Minibinder candidates against the HAT C-terminal dimerisation domain-containing protein of Araneus ventricosus

The target is the HAT C-terminal dimerisation domain-containing protein from the spider Araneus ventricosus, possibly one domain of it, and the binder is a 93-residue minibinder.

Target sequence: MLLLLSHGQATIEKGFSINKKLEVENMKELSYVSQRLVCDNINSTGDSIYNIKITNIMCIYVSNARQKYVKYLEDQKLLSSQNKKRRLTSDEIQELKNKKRCLEKEIKALIRSADEFAEKAEENNDVTSICKSNSVGRSAKAKEENLLEITNAIEDLEKKIG

Starting binder sequence: MARRSGGGYSEEERRVLLALLILANRFGRKSRRLASDLEDENEEIKDAALEVGDPLLAEAAEAFDEFMTKMAQLFREVYDEWLEIMDRAEALA

Co-folded model of the target and the binder:
Amino acid sequence: MLLLLSHGQATIEKGFSINKKLEVENMKELSYVSQRLVCDNINSTGDSIYNIKITNIMCIYVSNARQKYVKYLEDQKLLSSQNKKRRLTSDEIQELKNKKRCLEKEIKALIRSADEFAEKAEENNDVTSICKSNSVGRSAKAKEENLLEITNAIEDLEKKIG
Amino acid sequence: MARRSGGGYSEEERRVLLALLILANRFGRKSRRLASDLEDENEEIKDAALEVGDPLLAEAAEAFDEFMTKMAQLFREVYDEWLEIMDRAEALA
Repeated sequence: MLLLLSHGQATIEKGFSINKKLEVENMKELSYVSQRLVCDNINSTGDSIYNIKITNIMCIYVSNARQKYVKYLEDQKLLSSQNKKRRLTSDEIQELKNKKRCLEKEIKALIRSADEFAEKAEENNDVTSICKSNSVGRSAKAKEENLLEITNAIEDLEKKIG
Repeated sequence: MARRSGGGYSEEERRVLLALLILANRFGRKSRRLASDLEDENEEIKDAALEVGDPLLAEAAEAFDEFMTKMAQLFREVYDEWLEIMDRAEALA
């Protein structure tokens, strides 16, 4: 009957927020109760067999609580590492988006230049200007192939963080 | 006034070749522009569907994306073929 009361909300180890850390606090509650039982038995009278058995039970509780706390710290370390990787990936995505924007501007400028050479060729009946128009068009196409590669790289990285 | 000599073209043949080069270049540039316009339109539709967030609109946008991507790719392939044809035609000029 009294064991049900020991699982109540009177569980205390220093300075923890109750709401988001209840599972960790529950493990520390068991450790705290174990420590109190050990202290009470040591202070009472002496080293009976029952006191030794209670001490062993308290050591098991403390060890279990410590193992769960160690796992909690390992999980927090893993979460921090995952968050760092996500930030680095986000920075890489932004850099690629900047390169994409610059390349789009270059392609638009090349397309405009190809149109200008074509207009010149039509006005002057000039084969050289048509060849320049086509040469600039081929340069724009090569840059469009790079643009496609960058776009695919962005999409792949966005899937990783999504 | 030049006649055929050494594999060259007459003045009239050169004028026809130039007219063909101009027409072919114009067609290729139009195909490229249409591909670019289709790609831009497709991106606008995808952005609008994401902003609204409705699942039915998202499904429709995916179907349109497949169609628009195929159409834009077709016109880019046409442009690529025209560039290759122009390379050969420029060698004749």

All structures and binding outcomes here are computed, not measured, and may be wrong.

The first candidate carries three swaps on the starting design, which is the first parent: p.Leu21Met and p.Arg32Phe on the binder's helix 1, and p.Leu83Tyr on its helix 2. In the parent, Leu21 only just reaches the target's Ile130. Arg32 lies against the target's Ile111 and Glu144 and forms a salt bridge with Glu144, while Leu83 rests on the target's Arg138 and Lys141. What the triple variant does to binding, relative to the parent, is improve it, according to the prediction. Met21 now packs properly on Ile130, Phe32 covers Ile107, Ile111, Ala140 and Glu144, and Tyr83 moves to Gly137. Greasy surface gained at Ile107 and Ile111 may outweigh the lost salt bridge, but the three swaps can't be separated. Binder Glu39 now sits near the target's Glu144, like charge facing like. This candidate becomes the parent.

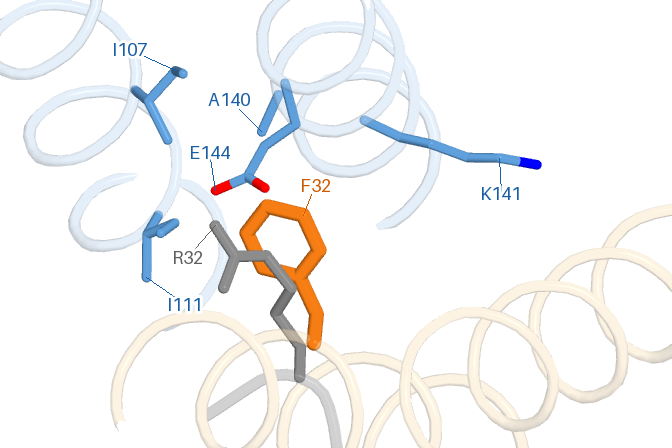
Close-up of p.Arg32Phe, with the old side chain in gray, the new one in orange and the target's Ile107, Ile111, Ala140, Lys141 and Glu144 in blue. These views use one predicted model apiece and draw its polar contacts as dashes; some don't hold up in repeat predictions, and the text doesn't count them.

The next candidate has one swap, p.Arg29Met, on helix 1. Arg29 packs on the target's Ala114, Asp115 and Ala118, and its positive charge pairs with Asp115 and Glu122. With the parent as the baseline, p.Arg29Met is predicted to lower affinity for the target by a large margin. The model can't place this variant reliably on the target, so there are no new contacts to read. Methionine is uncharged and can't replace the two salt bridges, which probably matters here. The parent is unchanged.

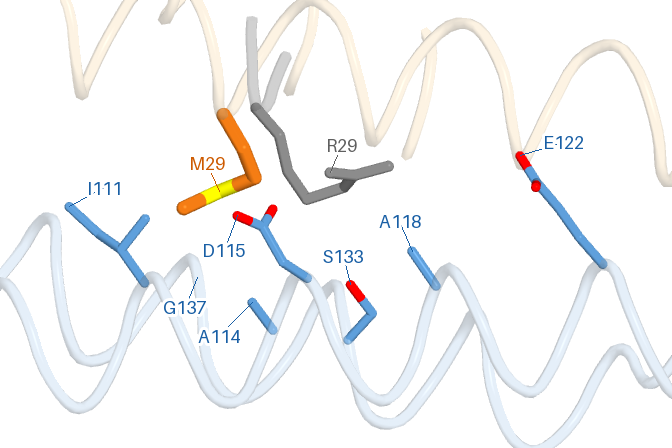
Close-up of p.Arg29Met beside the target's Ile111, Ala114, Asp115, Ala118, Glu122, Ser133 and Gly137.

Three helix 1 swaps come together in the following candidate: p.Arg29Val, p.Phe32Trp and p.Arg33Glu. Arg29 makes the contacts just described, Phe32 covers Ile107, Ile111, Ala140 and Glu144 of the target, and Arg33 forms a salt bridge with the target's Asp115. The predicted effect of the combination on binding is strongly detrimental. Again the model settles on no dependable placement. Two positive charges facing an acidic patch are gone, and one is now negative, which likely hurts; whether tryptophan at 32 is harmful by itself remains open. The parent stays.

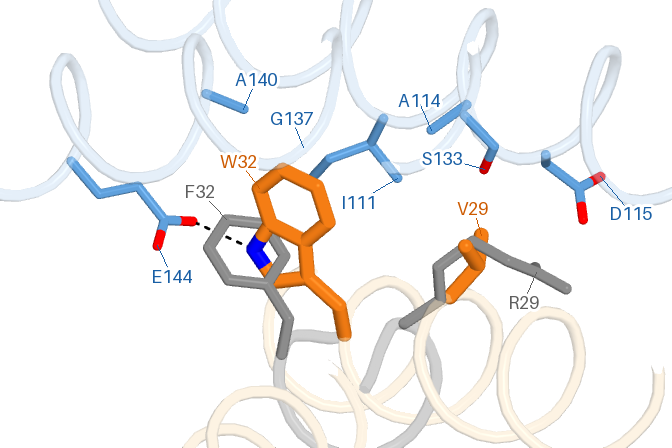
Close-up of p.Phe32Trp and p.Arg29Val beside the target's Ile111, Ala114, Asp115, Ser133, Gly137, Ala140 and Glu144.

On helix 2, another candidate combines p.Tyr83Arg with p.Asp87Trp. Tyr83 packs on the target's Gly137, and Asp87 forms a salt bridge with the target's Arg138. The model says the pair weakens the interface with the target severely. No trustworthy placement comes out of it, so the new side chains have no contacts to report. This part of the target carries Arg138 and Lys141, so trading a negative charge for a neutral ring while adding an arginine plausibly works against attraction. The share of each swap is unknown, and the parent is kept.

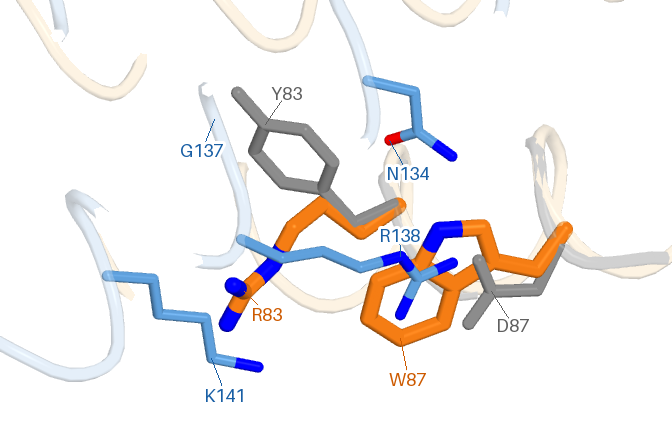
Close-up of p.Tyr83Arg and p.Asp87Trp, with the variant laid onto the earlier design's pose, near the target's Asn134, Gly137, Arg138 and Lys141.

Next comes p.Glu39Arg alone, further along helix 1. Glu39 sits close to the target's Glu144, two negative charges near each other. What the p.Glu39Arg variant does to binding, relative to the parent, is improve it greatly, by prediction. Arg39 now forms a salt bridge with Glu144 and packs on the target's Leu147. Elsewhere, binder Glu43 pairs with the target's Lys100 while lying near its Glu104, Lys46 pairs with Glu155, and Arg76 gives up its salt bridge with Glu144. Turning a repulsion into an attraction is the likely reason. This candidate becomes the parent.

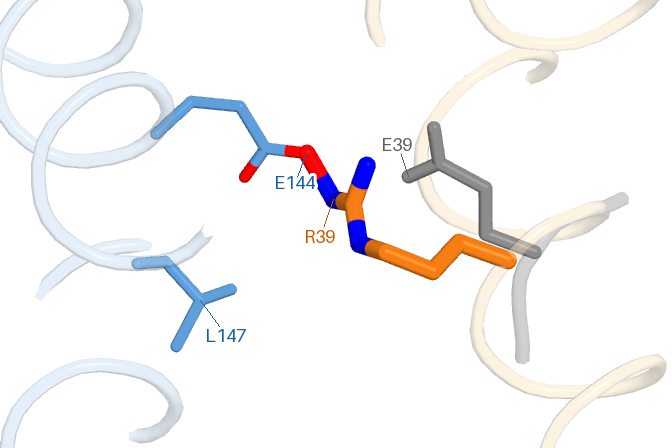
Close-up of p.Glu39Arg beside the target's Glu144 and Leu147.

A single helix 2 swap follows, p.Met86Leu. Met86 packs on Ile130 and Asn134 of the target. With the parent as the baseline, p.Met86Leu is predicted to keep affinity for the target about where it was. Leu86 still packs on Asn134 but no longer on Ile130, and binder Glu90 picks up packing on Asn134. The two side chains are both greasy and similar in size, which fits the small effect. The swap isn't carried forward.

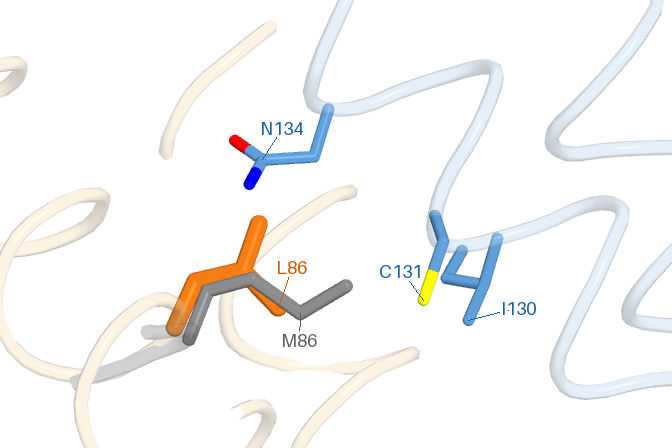
Close-up of p.Met86Leu beside the target's Ile130, Cys131 and Asn134.

The candidate after that pairs p.Ala2Pro, in the loop at the binder's start, with p.Ala60Leu on helix 2. Neither alanine has a steady contact with the target. The predicted effect of the pair on binding is favorable. Neither Pro2 nor Leu60 gains a steady contact either, so the interface doesn't explain the result; an effect on the binder's own fold is possible but not shown. The pair is carried forward as the new parent.

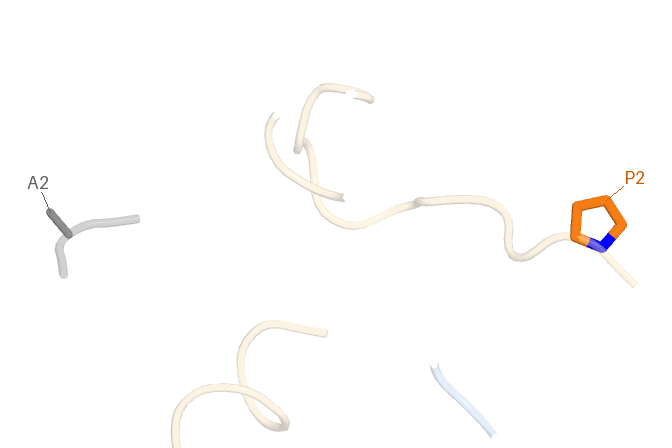
Close-up of p.Ala2Pro, with the old binder laid onto the new pose and no target residue close enough to be drawn.

Back on helix 1, p.Phe32Tyr is tried alone. In this parent, Phe32 packs on Ile107, Ile111, Ala140, Lys141 and Glu144 of the target. The model says p.Phe32Tyr weakens the interface with the target by a wide margin. Tyr32 keeps Ile111 and Glu144, with a hydrogen bond to Glu144, but loses the other three. Binder Arg39 also loses Leu147, and Glu43 loses its salt bridge with Lys100. The added hydroxyl is polar and probably suits this largely greasy spot poorly. The parent stays.

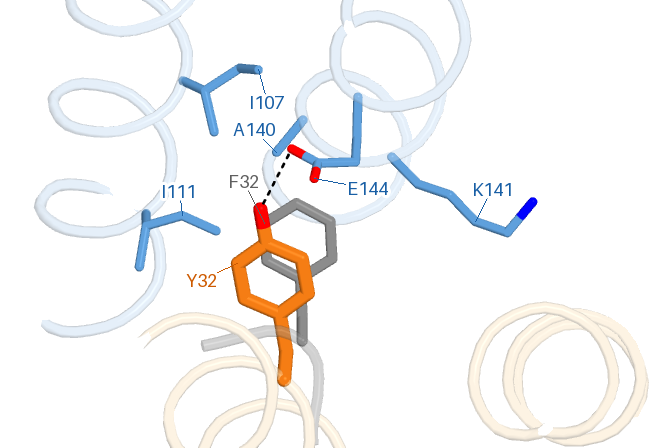
Close-up of p.Phe32Tyr beside the target's Ile107, Ile111, Ala140, Lys141 and Glu144.

Two helix 2 swaps make up another candidate, p.Asp80Ser and p.Ala91Glu. Asp80 forms a salt bridge with the target's Lys141, while Ala91 has no steady target contact. What this variant does to binding, relative to the parent, is reduce it, in a plain but not extreme way, by prediction. Ser80 hardly meets Lys141, and Glu91 touches nothing steadily. Binder Asp40 gains a salt bridge with the target's Lys108, evidently without making up the difference. Loss of the charge at 80 is the likelier cause, though the swaps came together. The parent is unchanged.

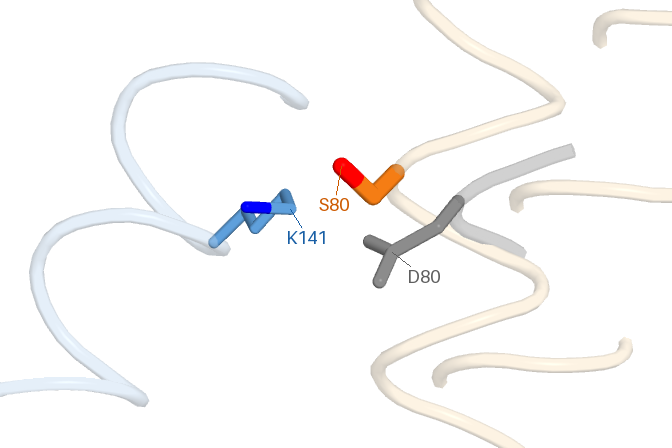
Close-up of p.Asp80Ser beside the target's Lys141.

Near the start of helix 1, p.Leu18Arg is the only swap in the next candidate. Leu18 packs on Asn125 and Val127 of the target. With the parent as the baseline, p.Leu18Arg is predicted to lower affinity for the target sharply. Arg18 keeps Val127 but loses Asn125. Met21 gains packing on Val127 and Asp40 a salt bridge with Lys108, while Met86 loses Asn134. A charged side chain is probably a poor partner for greasy Val127. The parent stays.

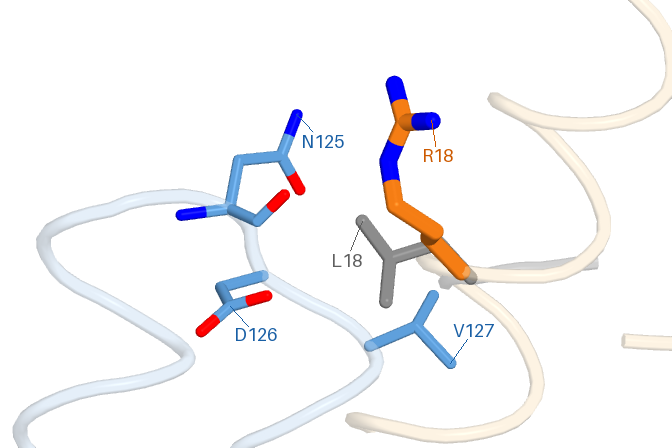
Close-up of p.Leu18Arg beside the target's Asn125, Asp126 and Val127.

A further candidate joins p.Asp40Arg and p.Glu43His on helix 1 with p.Tyr83Phe on helix 2. Asp40 lies near the target's Glu104, like charge to like. Glu43 is also near Glu104 but forms a salt bridge with Lys100, and Tyr83 packs on Gly137 and Lys141. The predicted effect of the three on binding is heavily detrimental. Arg40 finds no steady contact, His43 packs on Thr151 instead of pairing with Lys100, and Phe83 packs on Arg138 and Lys141. Binder Arg39 and Arg76 lose Leu147 and Leu148. The missing salt bridge to Lys100 may contribute, but no swap can be blamed alone. The parent is kept.

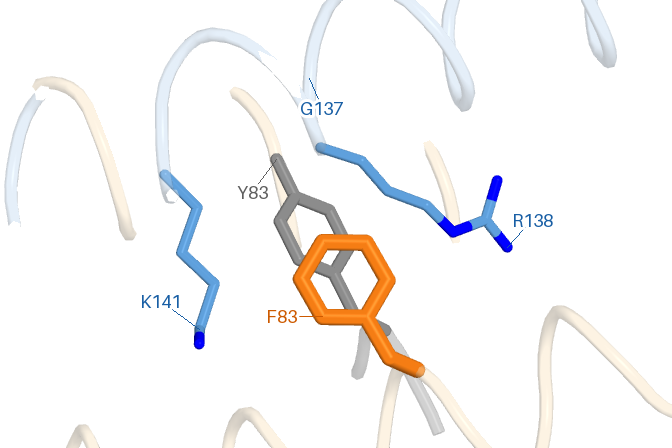
Close-up of p.Tyr83Phe beside the target's Gly137, Arg138 and Lys141.

The next candidate shortens one acidic side chain on helix 1, p.Glu43Asp. Glu43 has its salt bridge with the target's Lys100 and lies near Glu104. The model says p.Glu43Asp weakens the interface with the target considerably. Yet Asp43 keeps the salt bridge and is no longer close to Glu104, so the contacts don't account for the drop. Aspartate's shorter reach may make the pairing less favorable, but that is a guess. The parent stays.

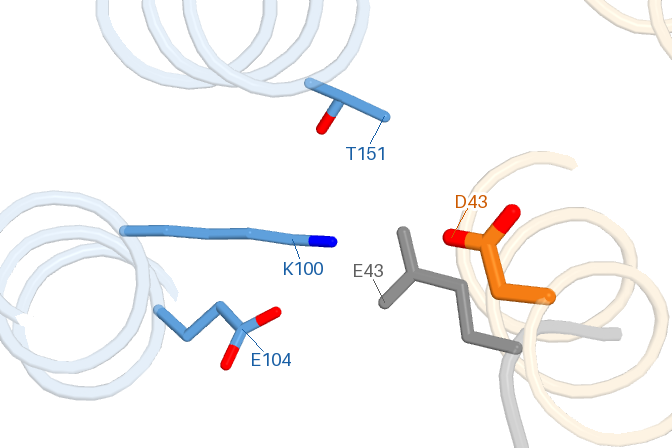
Close-up of p.Glu43Asp beside the target's Lys100, Glu104 and Thr151.

Another helix 1 pair is p.Asn25Tyr with p.Arg39Lys. Asn25 packs on the target's Ile130 and hydrogen-bonds to Ser133 and Asn134; Arg39 forms its salt bridge with Glu144 and packs on Leu147. What the pair does to binding, relative to the parent, is reduce it drastically, by prediction. The model gives no reliable placement. Tyrosine is much bulkier than asparagine and may not fit where Asn25 sits, though the lysine could also contribute. The parent is unchanged.

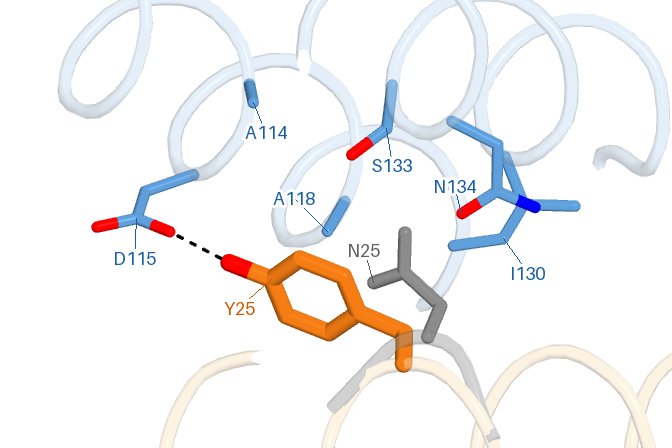
Close-up of p.Asn25Tyr beside the target's Ala114, Asp115, Ala118, Ile130, Ser133 and Asn134.

The same position is then changed alone, p.Asn25Glu, with the same Asn25 contacts at stake. With the parent as the baseline, p.Asn25Glu is predicted to lower affinity for the target severely. Once more no dependable placement emerges. Glutamate is larger than asparagine and brings a negative charge, and either could disturb this spot. The parent stays.

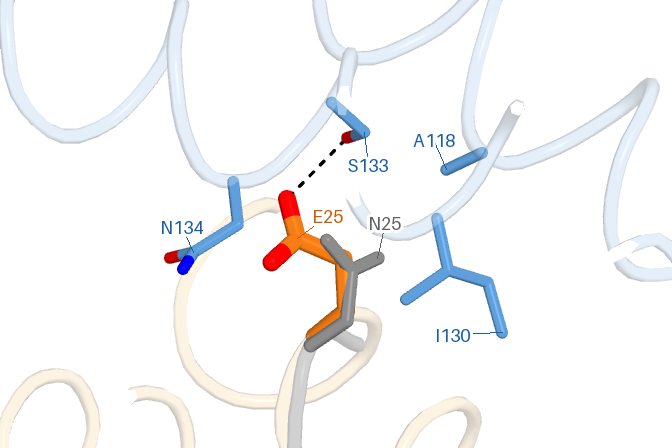
Close-up of p.Asn25Glu beside the target's Ala118, Ile130, Ser133 and Asn134.

Three swaps share the following candidate: p.Phe32Asp on helix 1, with p.Arg76Phe and p.Tyr79Asn on helix 2. Phe32 covers its five target residues, Arg76 packs on Leu148, and Tyr79 packs on Lys141. The predicted effect of the trio on binding is strongly detrimental. Asp32 keeps only Ile111, Phe76 packs on Glu144 and Leu148, and Asn79 still packs on Lys141. Binder Glu90 loses its salt bridge with Arg138. A small charged side chain in place of a greasy ring at 32 is a likely contributor, not a proven one. The parent is kept.

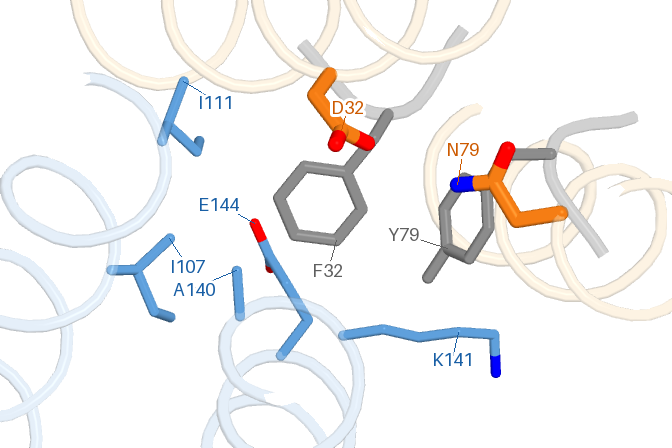
Close-up of p.Phe32Asp and p.Tyr79Asn beside the target's Ile107, Ile111, Ala140, Lys141 and Glu144.

One more helix 1 pair is p.Arg39Lys with p.Glu43Gln. Arg39 holds Glu144 and Leu147, and Glu43 pairs with Lys100. The model says the pair weakens the interface with the target badly. Neither Lys39 nor Gln43 keeps a steady contact, and Met86 loses Asn134, while the side chain of Tyr83 gains a hydrogen bond to the backbone of Gly137. Losing both salt bridges fits the drop, without showing which matters more. The parent stays.

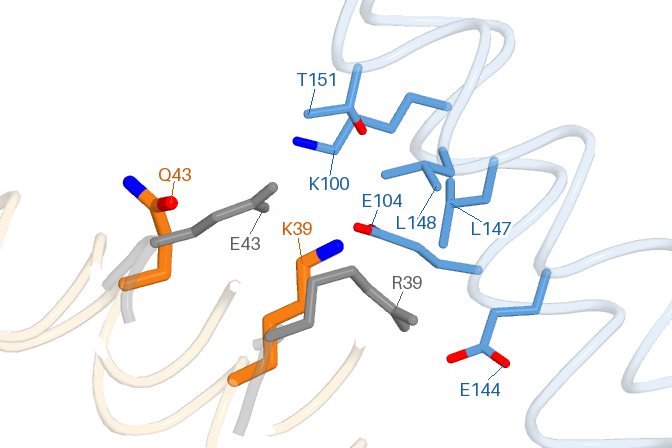
Close-up of p.Arg39Lys and p.Glu43Gln beside the target's Lys100, Glu104, Glu144, Leu147, Leu148 and Thr151.

The overall best is therefore the candidate that added p.Ala2Pro and p.Ala60Leu, on top of p.Leu21Met, p.Arg32Phe, p.Leu83Tyr and p.Glu39Arg. It is predicted to bind far better than the starting design.

Final binder sequence: MPRRSGGGYSEEERRVLLALMILANRFGRKSFRLASDLRDENEEIKDAALEVGDPLLAELAEAFDEFMTKMAQLFREVYDEWYEIMDRAEALA

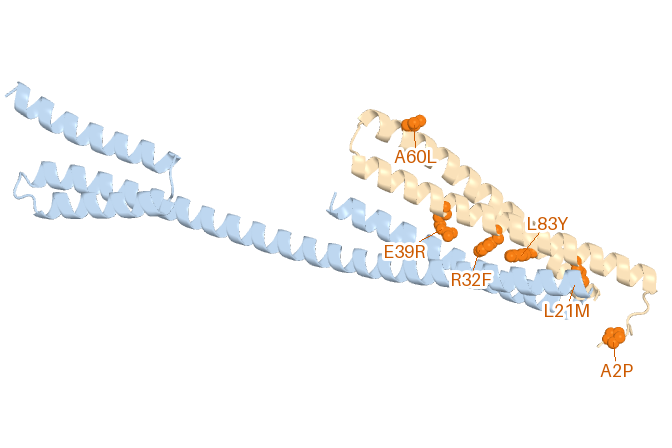
The whole final complex, with the target in pale blue, the binder in pale orange and the side chains that differ from the start as orange spheres.

For this target, the predictions favor a binder whose helix 1 matches both greasy and charged patches. Position 32 wants phenylalanine over Ile107, Ile111 and Ala140: tyrosine alone costs a lot, and tryptophan and aspartate appear only in failing combinations. Position 18 wants a greasy side chain such as leucine by Val127, not arginine. Position 25 favors asparagine; glutamate alone fares badly, as does tyrosine in company. Arginine suits 29, facing Asp115, and 39, facing Glu144, where it clearly beats glutamate; lysine at 39 is tested only alongside other swaps. Position 43 favors glutamate near Lys100, and even aspartate is predicted to be much worse. On helix 2, acidic side chains at 80 and 87 suit Lys141 and Arg138, though the evidence comes from paired swaps. Position 86 accepts methionine or leucine about equally. What to avoid is like charge facing like, lost charge pairs, and polar groups set against the isoleucines. Changes away from the interface, as at 2 and 60, can also help in the predictions, for reasons the contacts don't reveal.